Matching a nanobody to the DUF4926 domain-containing protein from unclassified Okeania

The target is a DUF4926 domain-containing protein from unclassified Okeania, and the sequence used may be one domain of it. The binder is a nanobody of 118 residues, numbered sequentially along the chain rather than by an antibody scheme.

Target sequence: MPYITSIEQIGLEKGEQIGIVKSSKESIITVLETRFENVPTNIVDAVNQIDNIKSLKQLTKTAVLIDYLESFADLLPHK
Starting binder sequence: QVKLEESGGGLVQAGGSLRLSCAASGSTRGILTMGWFRQAPGKEREFVADILSAVSKTYYADSVKGRFTIYRDNYKNTVYLQMNSLKPEDTAVYYCNADKLNADYDYWGQGTQVTVSS

This is the structural model for those sequences.
């Protein structure tokens, strides 16, 4: 097995976090599109701006459970 | 930022009921959950109940299931904890808690004392 330096270890941990954030965003959008069909671009853009892993986990639960897309949108940053 | 104001605590006999209220004010957009924790003297703060802000999904600690009910008034940004069949073991300071989108730390109220006498 190759040896991992301290710099390589930091890079692997960052890559895992980036991957978790990207996968979480994609999952939220997929759930919303599956349930509501026509998800407006502003909602997709707002979800894609969220990098906080704790928030993304709660939003995933909300996307599965929520009755109306407007109620989900009300949680997100608004213009 | 978010301010949480608890009320409804007090002294009650075992078997009695209380209703706690927590009103959220300030920058309340993006609150994901609201709920209650409690801390008895000499013990760690423990989860009691919470509710997801955008849906009516509730979660309870095993020790309070069937006796406590959490619900919200969307009109008032207020969460309630109805506590029935109270036991001396429920004696604690009850803290309102809120989790907000993109916040690194939860918001907490100052707490309200609940004392259940035998």

How does the starting design sit? All three of its binding loops (CDRs) touch the target. In CDR1, R29 forms an H-bond to the backbone of the target's L76, L32 rests on S55, Q58 and L75, and T33 lies against Q58. In CDR2, A54 meets L75, V55 meets L65 and I66, and K57 lies along L65. In CDR3, D99 and D106 form salt bridges with K54, L101 nestles among I50, L76 and P77, and the backbone of N102 H-bonds to S55. The surface is therefore mixed: greasy patches beside a lysine and some polar side chains.

How is each substitution judged? Nothing here was measured in a laboratory: the structures are computed, and each effect is called from the interface score of a structure prediction model. Each variant below is compared with the template, meaning the best design so far.

1. The starting design is the first template. What happens if CDR3 residue L101 is trimmed by one carbon, L101V?
Result: The variant is superior by the score and becomes the template. L101 touches the target's I50, L76 and P77; V101 keeps I50 and P77 but gives up L76. Nearby, L32 now also reaches L59, and N102 gains contact with I50. Perhaps the smaller side chain lets its neighbours settle closer.

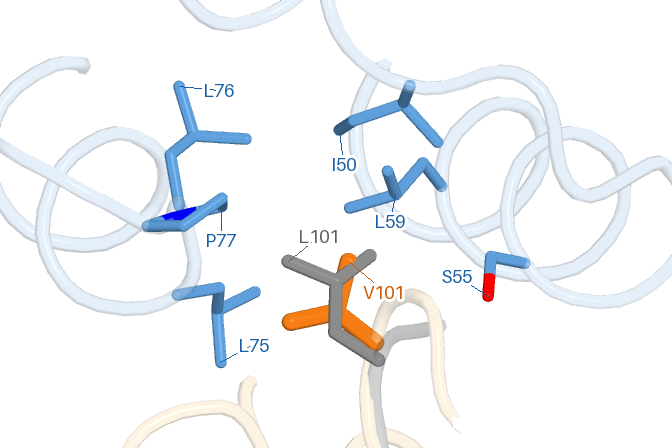
L101V in close-up, old side chain gray and new one orange, with target residues including I50, L76 and P77 in blue. Throughout, dashed lines are the polar contacts of just the one model drawn; only those that persist from model to model count as bonds in the text.

2. What if CDR2 changes by L52H while CDR3 takes D99E and V101L, the last restoring the original leucine?
Result: This ranks far worse, and the template stays. L52 touches K61, whereas H52 turns to T62 with an H-bond. E99 keeps K54 and adds an H-bond to Q58. L101 leaves I50 and P77 for S55, L59 and L76, while L32 loses S55 and L59, and T33 loses Q58. The lost CDR1 contacts may outweigh the new H-bonds, but the three substitutions cannot be separated.

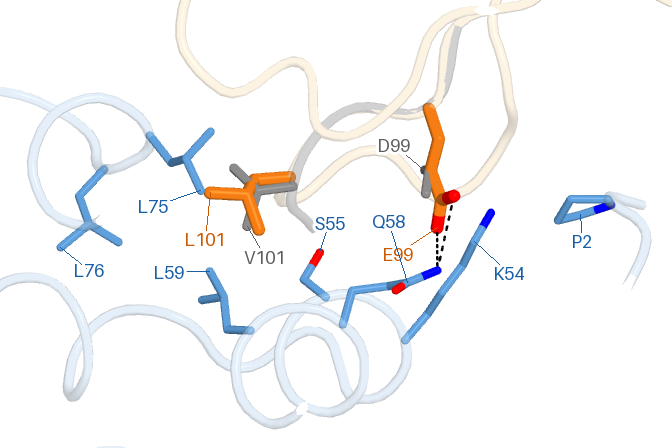
V101L and D99E, with the old binder laid onto the new pose, near target residues including K54, Q58 and L76.

3. Can larger side chains be fitted at two loop positions, A54M in CDR2 and N102F in CDR3?
Result: The pair is predicted to be strongly deleterious, and the template is kept. Before the change, A54 touches L75, while N102 touches I50 and its backbone H-bonds to S55. Afterwards the model offers no placement worth trusting, so contacts cannot explain the drop. Added bulk is a plausible cause, at either position or both.

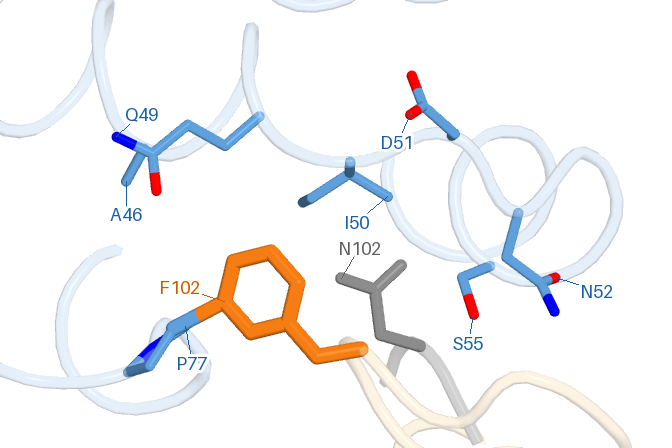
N102F in close-up, with target residues including I50, N52 and S55.

4. In CDR1, what does T33I do, giving a polar side chain's place to a larger, greasy one?
Result: The modelled interaction gets much weaker, and T33 remains in the template. Both T33 and I33 lie against the target's Q58, and R29 even gains an H-bond to the backbone of D74. The contacts therefore do not account for the loss. Since this is a single substitution, though, the penalty belongs to isoleucine itself.

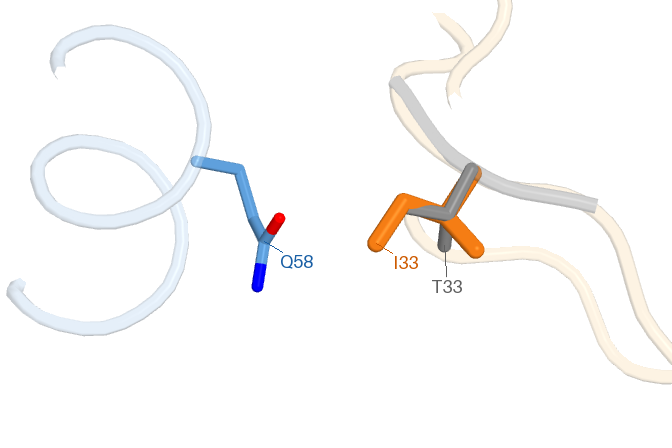
T33I in close-up, beside the target's Q58.

5. Next door in CDR1, L32N swaps a greasy side chain for a polar one of similar size. Is that a fair trade?
Result: It ranks worse, so the template is unchanged. L32 covers S55, Q58, L59 and L75. N32 instead H-bonds to T62 and to the backbone of Q58. T33 exchanges its packing on Q58 for an H-bond, and V101 shifts from P77 to L59. The likely reason is that asparagine's polarity suits the leucines here poorly, and the new H-bonds do not make up for it.

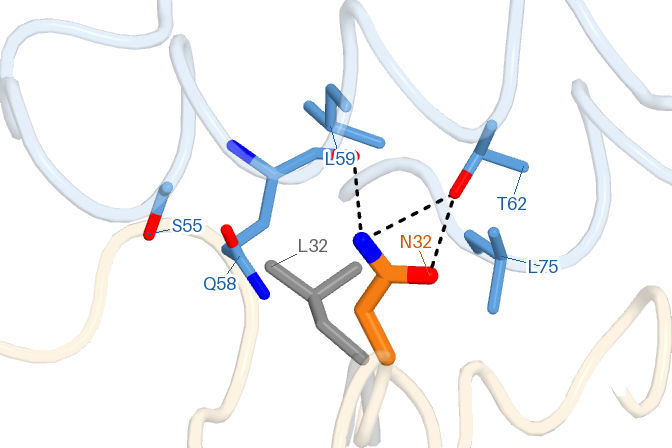
L32N in close-up, with target residues S55, Q58, L59, T62 and L75.

6. What of two positions at the rim, Y59L in CDR2 and K100R in CDR3?
Result: The variant is inferior by the score, and the template stands. Y59 only grazes the target's K61, and L59 has no lasting contact at all. K100 and R100 both sit at the edge of S55, as expected when one positive charge replaces another. Losing the tyrosine's slight contact may matter, but so little changes that the contacts hardly explain the result.

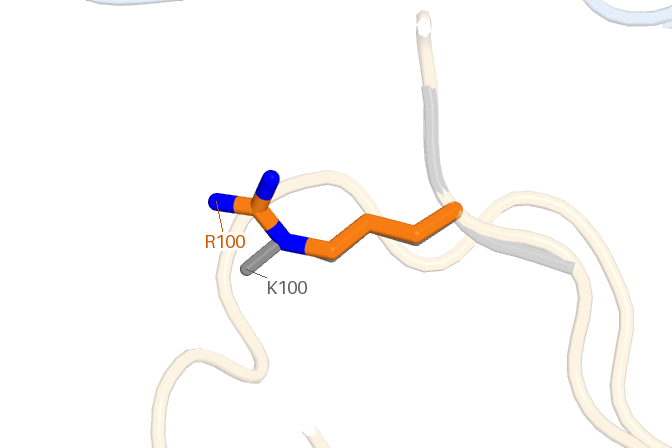
K100R in close-up, with no target residue near enough to be drawn.

7. What if T33V in CDR1 is joined by D99W in CDR3, an acid giving way to a large aromatic?
Result: Together they are predicted to be highly deleterious, and neither is carried forward. V33 stays on Q58 as T33 did. W99 touches K54, S55 and Q58, where D99 touches K54 alone; L52 also gains Q58, and Y59 gains an H-bond to K61. More contacts, yet a much poorer rank: one possible reason is that tryptophan removes the negative charge facing K54.

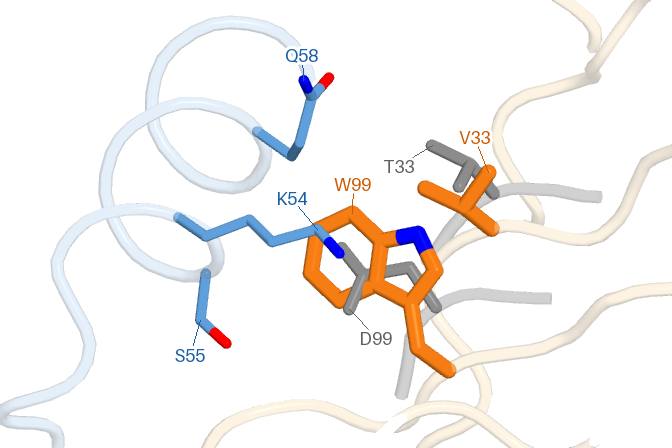
D99W and T33V in close-up, with target residues K54, S55 and Q58.

8. Suppose position 99 keeps its acid but gains length, D99E, while D104Q removes a charge elsewhere in CDR3?
Result: The pair is superior by the score and forms the new template. D99 lies against K54; E99 reaches Q58 instead, with packing and an H-bond. Neither D104 nor Q104 holds a steady contact. The longer acid's reach to Q58 is the likeliest reason, though D104Q has not been tested apart from it.

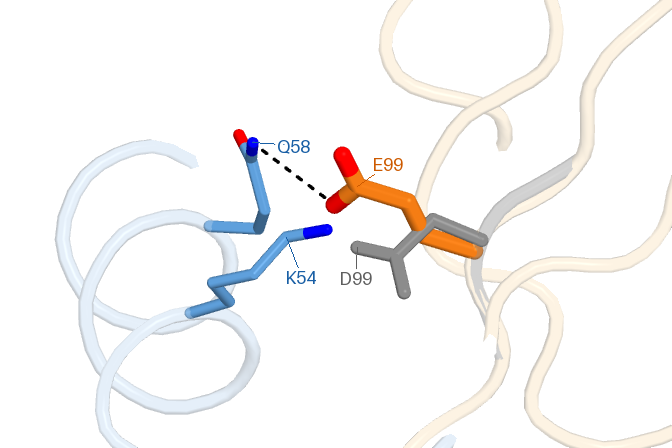
D99E in close-up, with target residues K54 and Q58.

9. Does anything follow from S56D in CDR2 and A103V in CDR3, two positions with little or no hold on the target?
Result: Yes, the variant is predicted to be beneficial, and both substitutions enter the template. S56 and D56 alike lack steady contacts. A103 skims N52, and V103 skims N52 and S55. The clearer change is at Q104, which now packs against N52 and H-bonds to it. The gain may thus be indirect, through a small shift in CDR3, and its source is not isolated.

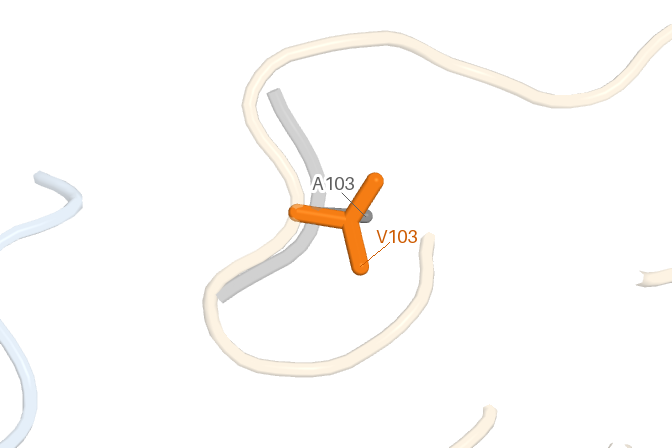
A103V in close-up, with no target residue near enough to be drawn.

10. What if position 103 grows once more, V103I, alongside Y59D in CDR2?
Result: The variant ranks far worse, leaving the template as it was. Y59's light touch on K61 disappears with D59, and I103 keeps only a faint one on N52. Further off, L32 loses L75, and E99 loses its H-bond to Q58 while gaining contact with K54. Those losses fit a weaker modelled interaction, but which substitution causes them is unknown.

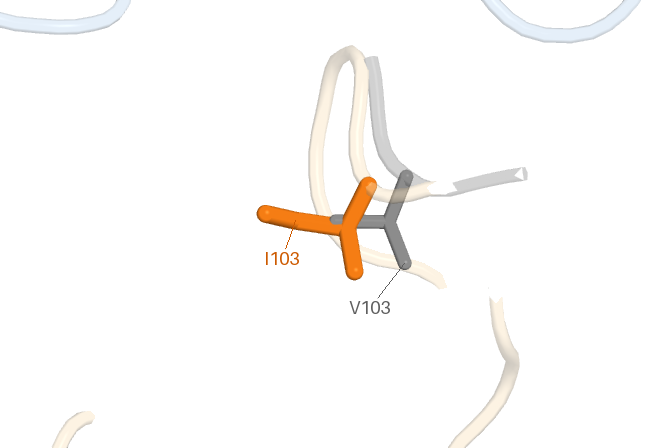
V103I in close-up, with no target residue near enough to be drawn.

11. What do three greasy replacements do together: T33V in CDR1, with L52F and V55I in CDR2?
Result: The modelled interaction gets stronger, and all three join the template. V33 keeps T33's place on Q58, and F52 keeps L52's partners, Q58 and K61. I55 holds L65 and I66 as V55 does and adds T62, while E99 also regains K54. The extra size at 52 and 55 may cover the target better. T33V is at least tolerated in this set, unlike the bulkier T33I alone.

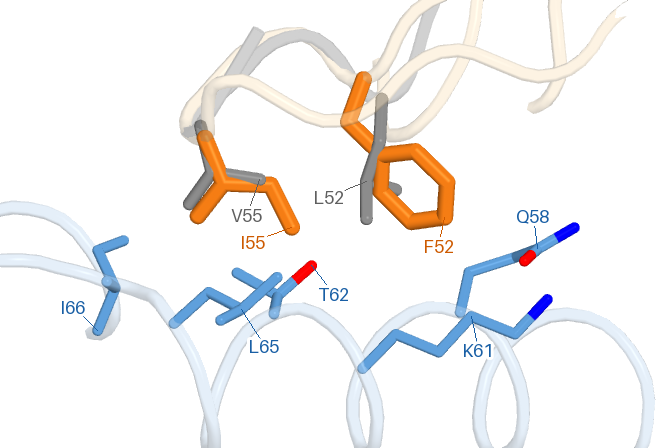
V55I and L52F in close-up, with target residues Q58, K61, T62, L65 and I66.

12. At the tip of CDR1, can G30E turn a bare glycine into a useful contact?
Result: No; this single substitution is far inferior by the score, and G30 stays in the template. G30 comes only marginally near D74 and L75, whereas E30 packs against L75. A likely reason is charge: an acid is brought close to the target's own acid, D74, and rests on a greasy leucine.

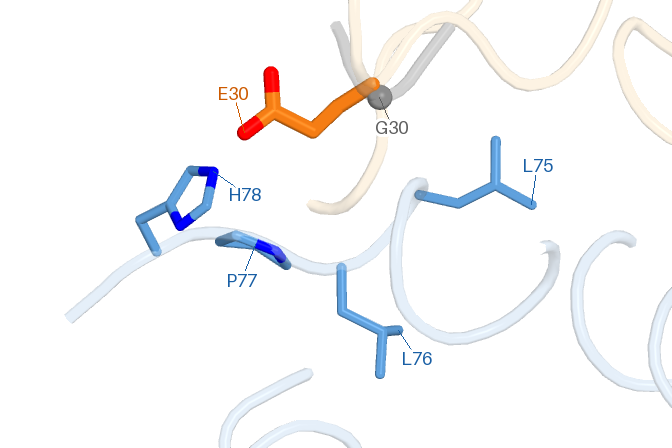
G30E in close-up, with target residues L75, L76, P77 and H78.

13. How do Y59E in CDR2 and K100Y and Q104S in CDR3 fare together?
Result: They rank worse, and the template is retained. E59 forms a salt bridge with K61, which Y59 merely grazes, and V101 gains L75. Y100 stays at the fringe of S55, like K100. Q104, however, both packs on N52 and H-bonds to it, while S104 hardly meets it. Serine is probably too short for that role, though the three are untested singly.

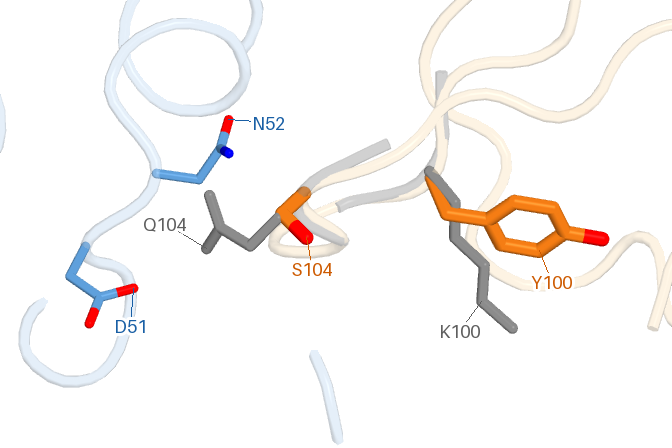
Q104S and K100Y in close-up, with target residues D51 and N52.

14. What if three side chains are cut back at once: I55T in CDR2, E99D and Q104D in CDR3?
Result: The set is predicted to be deleterious, so the template holds. T55 keeps I55's partners, T62, L65 and I66. D99 keeps E99's salt bridge with K54 and H-bond to Q58. D104 keeps the H-bond to N52 but loses the packing. With the contacts so alike, smaller side chains filling the interface less well is only a tentative reason.

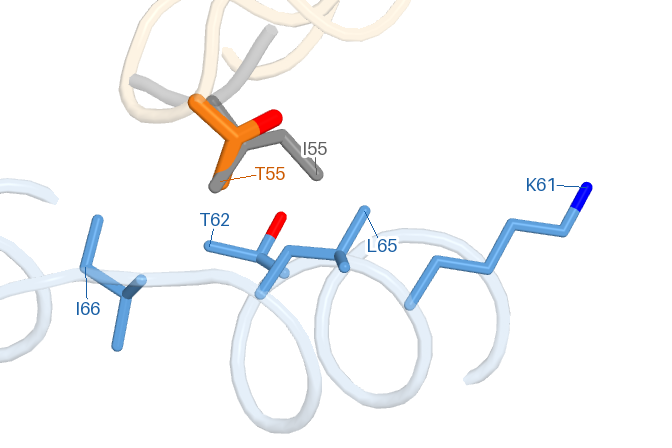
I55T in close-up, with target residues K61, T62, L65 and I66.

15. What if F52Y adds a hydroxyl in CDR2 while V101L again restores the starting leucine in CDR3?
Result: The modelled interaction gets much weaker, and the template is unchanged. Y52 keeps Q58 and K61 and adds H-bonds to both. L101 keeps I50 but trades P77 for L59 and L76; L32 loses L59, and Q104 loses its packing on N52. The first variant favored valine over leucine at 101, so leucine's extra size is a reasonable suspect, but F52Y is not cleared.

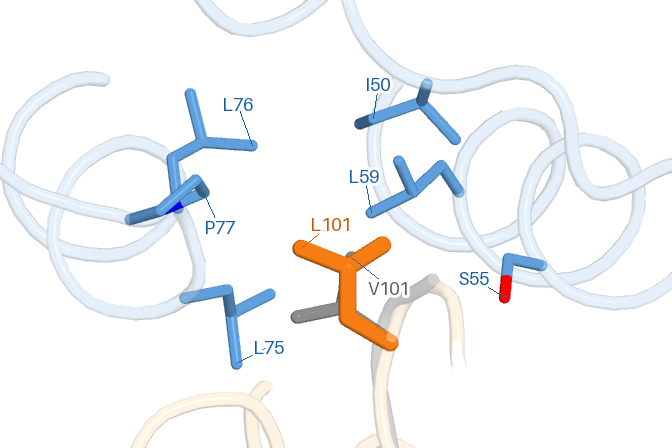
V101L in close-up, with target residues including I50, L59, L76 and P77.

16. Finally, what if F52Q makes CDR2 more polar and V101F puts an aromatic ring in CDR3?
Result: The pair ranks far worse and is not adopted. F52 sits on Q58 and K61, and V101 on I50 and P77, but the new model gives no dependable position for either replacement. The contacts therefore cannot say why. The size of phenylalanine at 101 may be to blame, though F52Q could contribute.

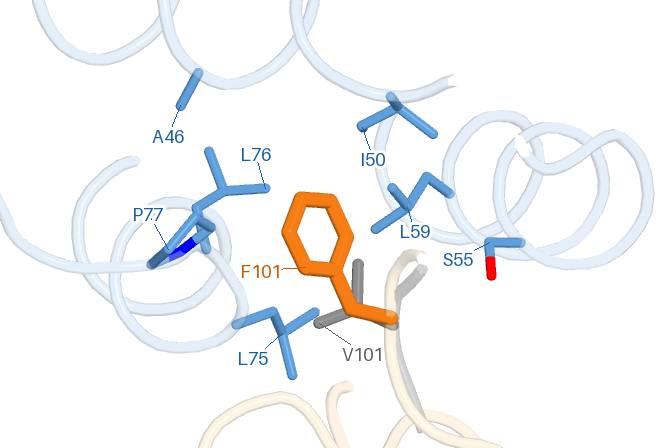
V101F in close-up, with target residues including I50, L59, L76 and P77.

Which design ends up best? It is the template formed by the eleventh variant, carrying T33V, L52F, V55I, S56D, D99E, L101V, A103V and D104Q. It ranks far better than the starting design, and its interface is modelled with confidence, although real binding remains unknown.

Final binder sequence: QVKLEESGGGLVQAGGSLRLSCAASGSTRGILVMGWFRQAPGKEREFVADIFSAIDKTYYADSVKGRFTIYRDNYKNTVYLQMNSLKPEDTAVYYCNAEKVNVQYDYWGQGTQVTVSS

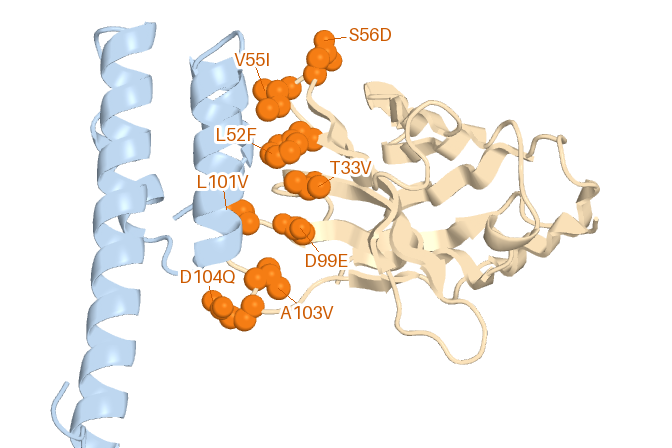
The whole final complex, target pale blue and binder pale orange, with side chains that differ from the start shown as orange spheres.

What does this target want from a binder? The predictions favor greasy side chains of the right size over its hydrophobic patches. L32 spans S55, Q58, L59 and L75, and asparagine there ranks worse. Valine at 101, against I50 and P77, is the best-supported choice, since it beats leucine in a single substitution. Isoleucine at 55, over T62, L65 and I66, and phenylalanine at 52, over Q58 and K61, arrived together, so their separate worth is unproven. Position 33 accepts threonine or valine beside Q58, but not isoleucine.

Around these patches the target wants charge and polarity. An acid at 99 suits K54, and glutamate also engages Q58; D106 adds a second salt bridge with K54. N102 H-bonds to S55 through its backbone and to the backbone of D51 and N52 through its side chain, while Q104 holds N52. R29 H-bonds to H78 and to the backbone of D74 and L76. R29 and D106 were never varied, so their importance is inferred from contacts alone.

What is best avoided? An acid at 30, near D74, is clearly disfavored. Large aromatics at 99, 101 and 102 appear only in variants that rank far worse, always with a second substitution, so caution is wiser than certainty. The same goes for replacing Y59, where leucine, aspartate and glutamate all appear in losing combinations. The broader lesson is that a new H-bond or salt bridge does not guarantee a better rank: several variants gain one and still fall behind.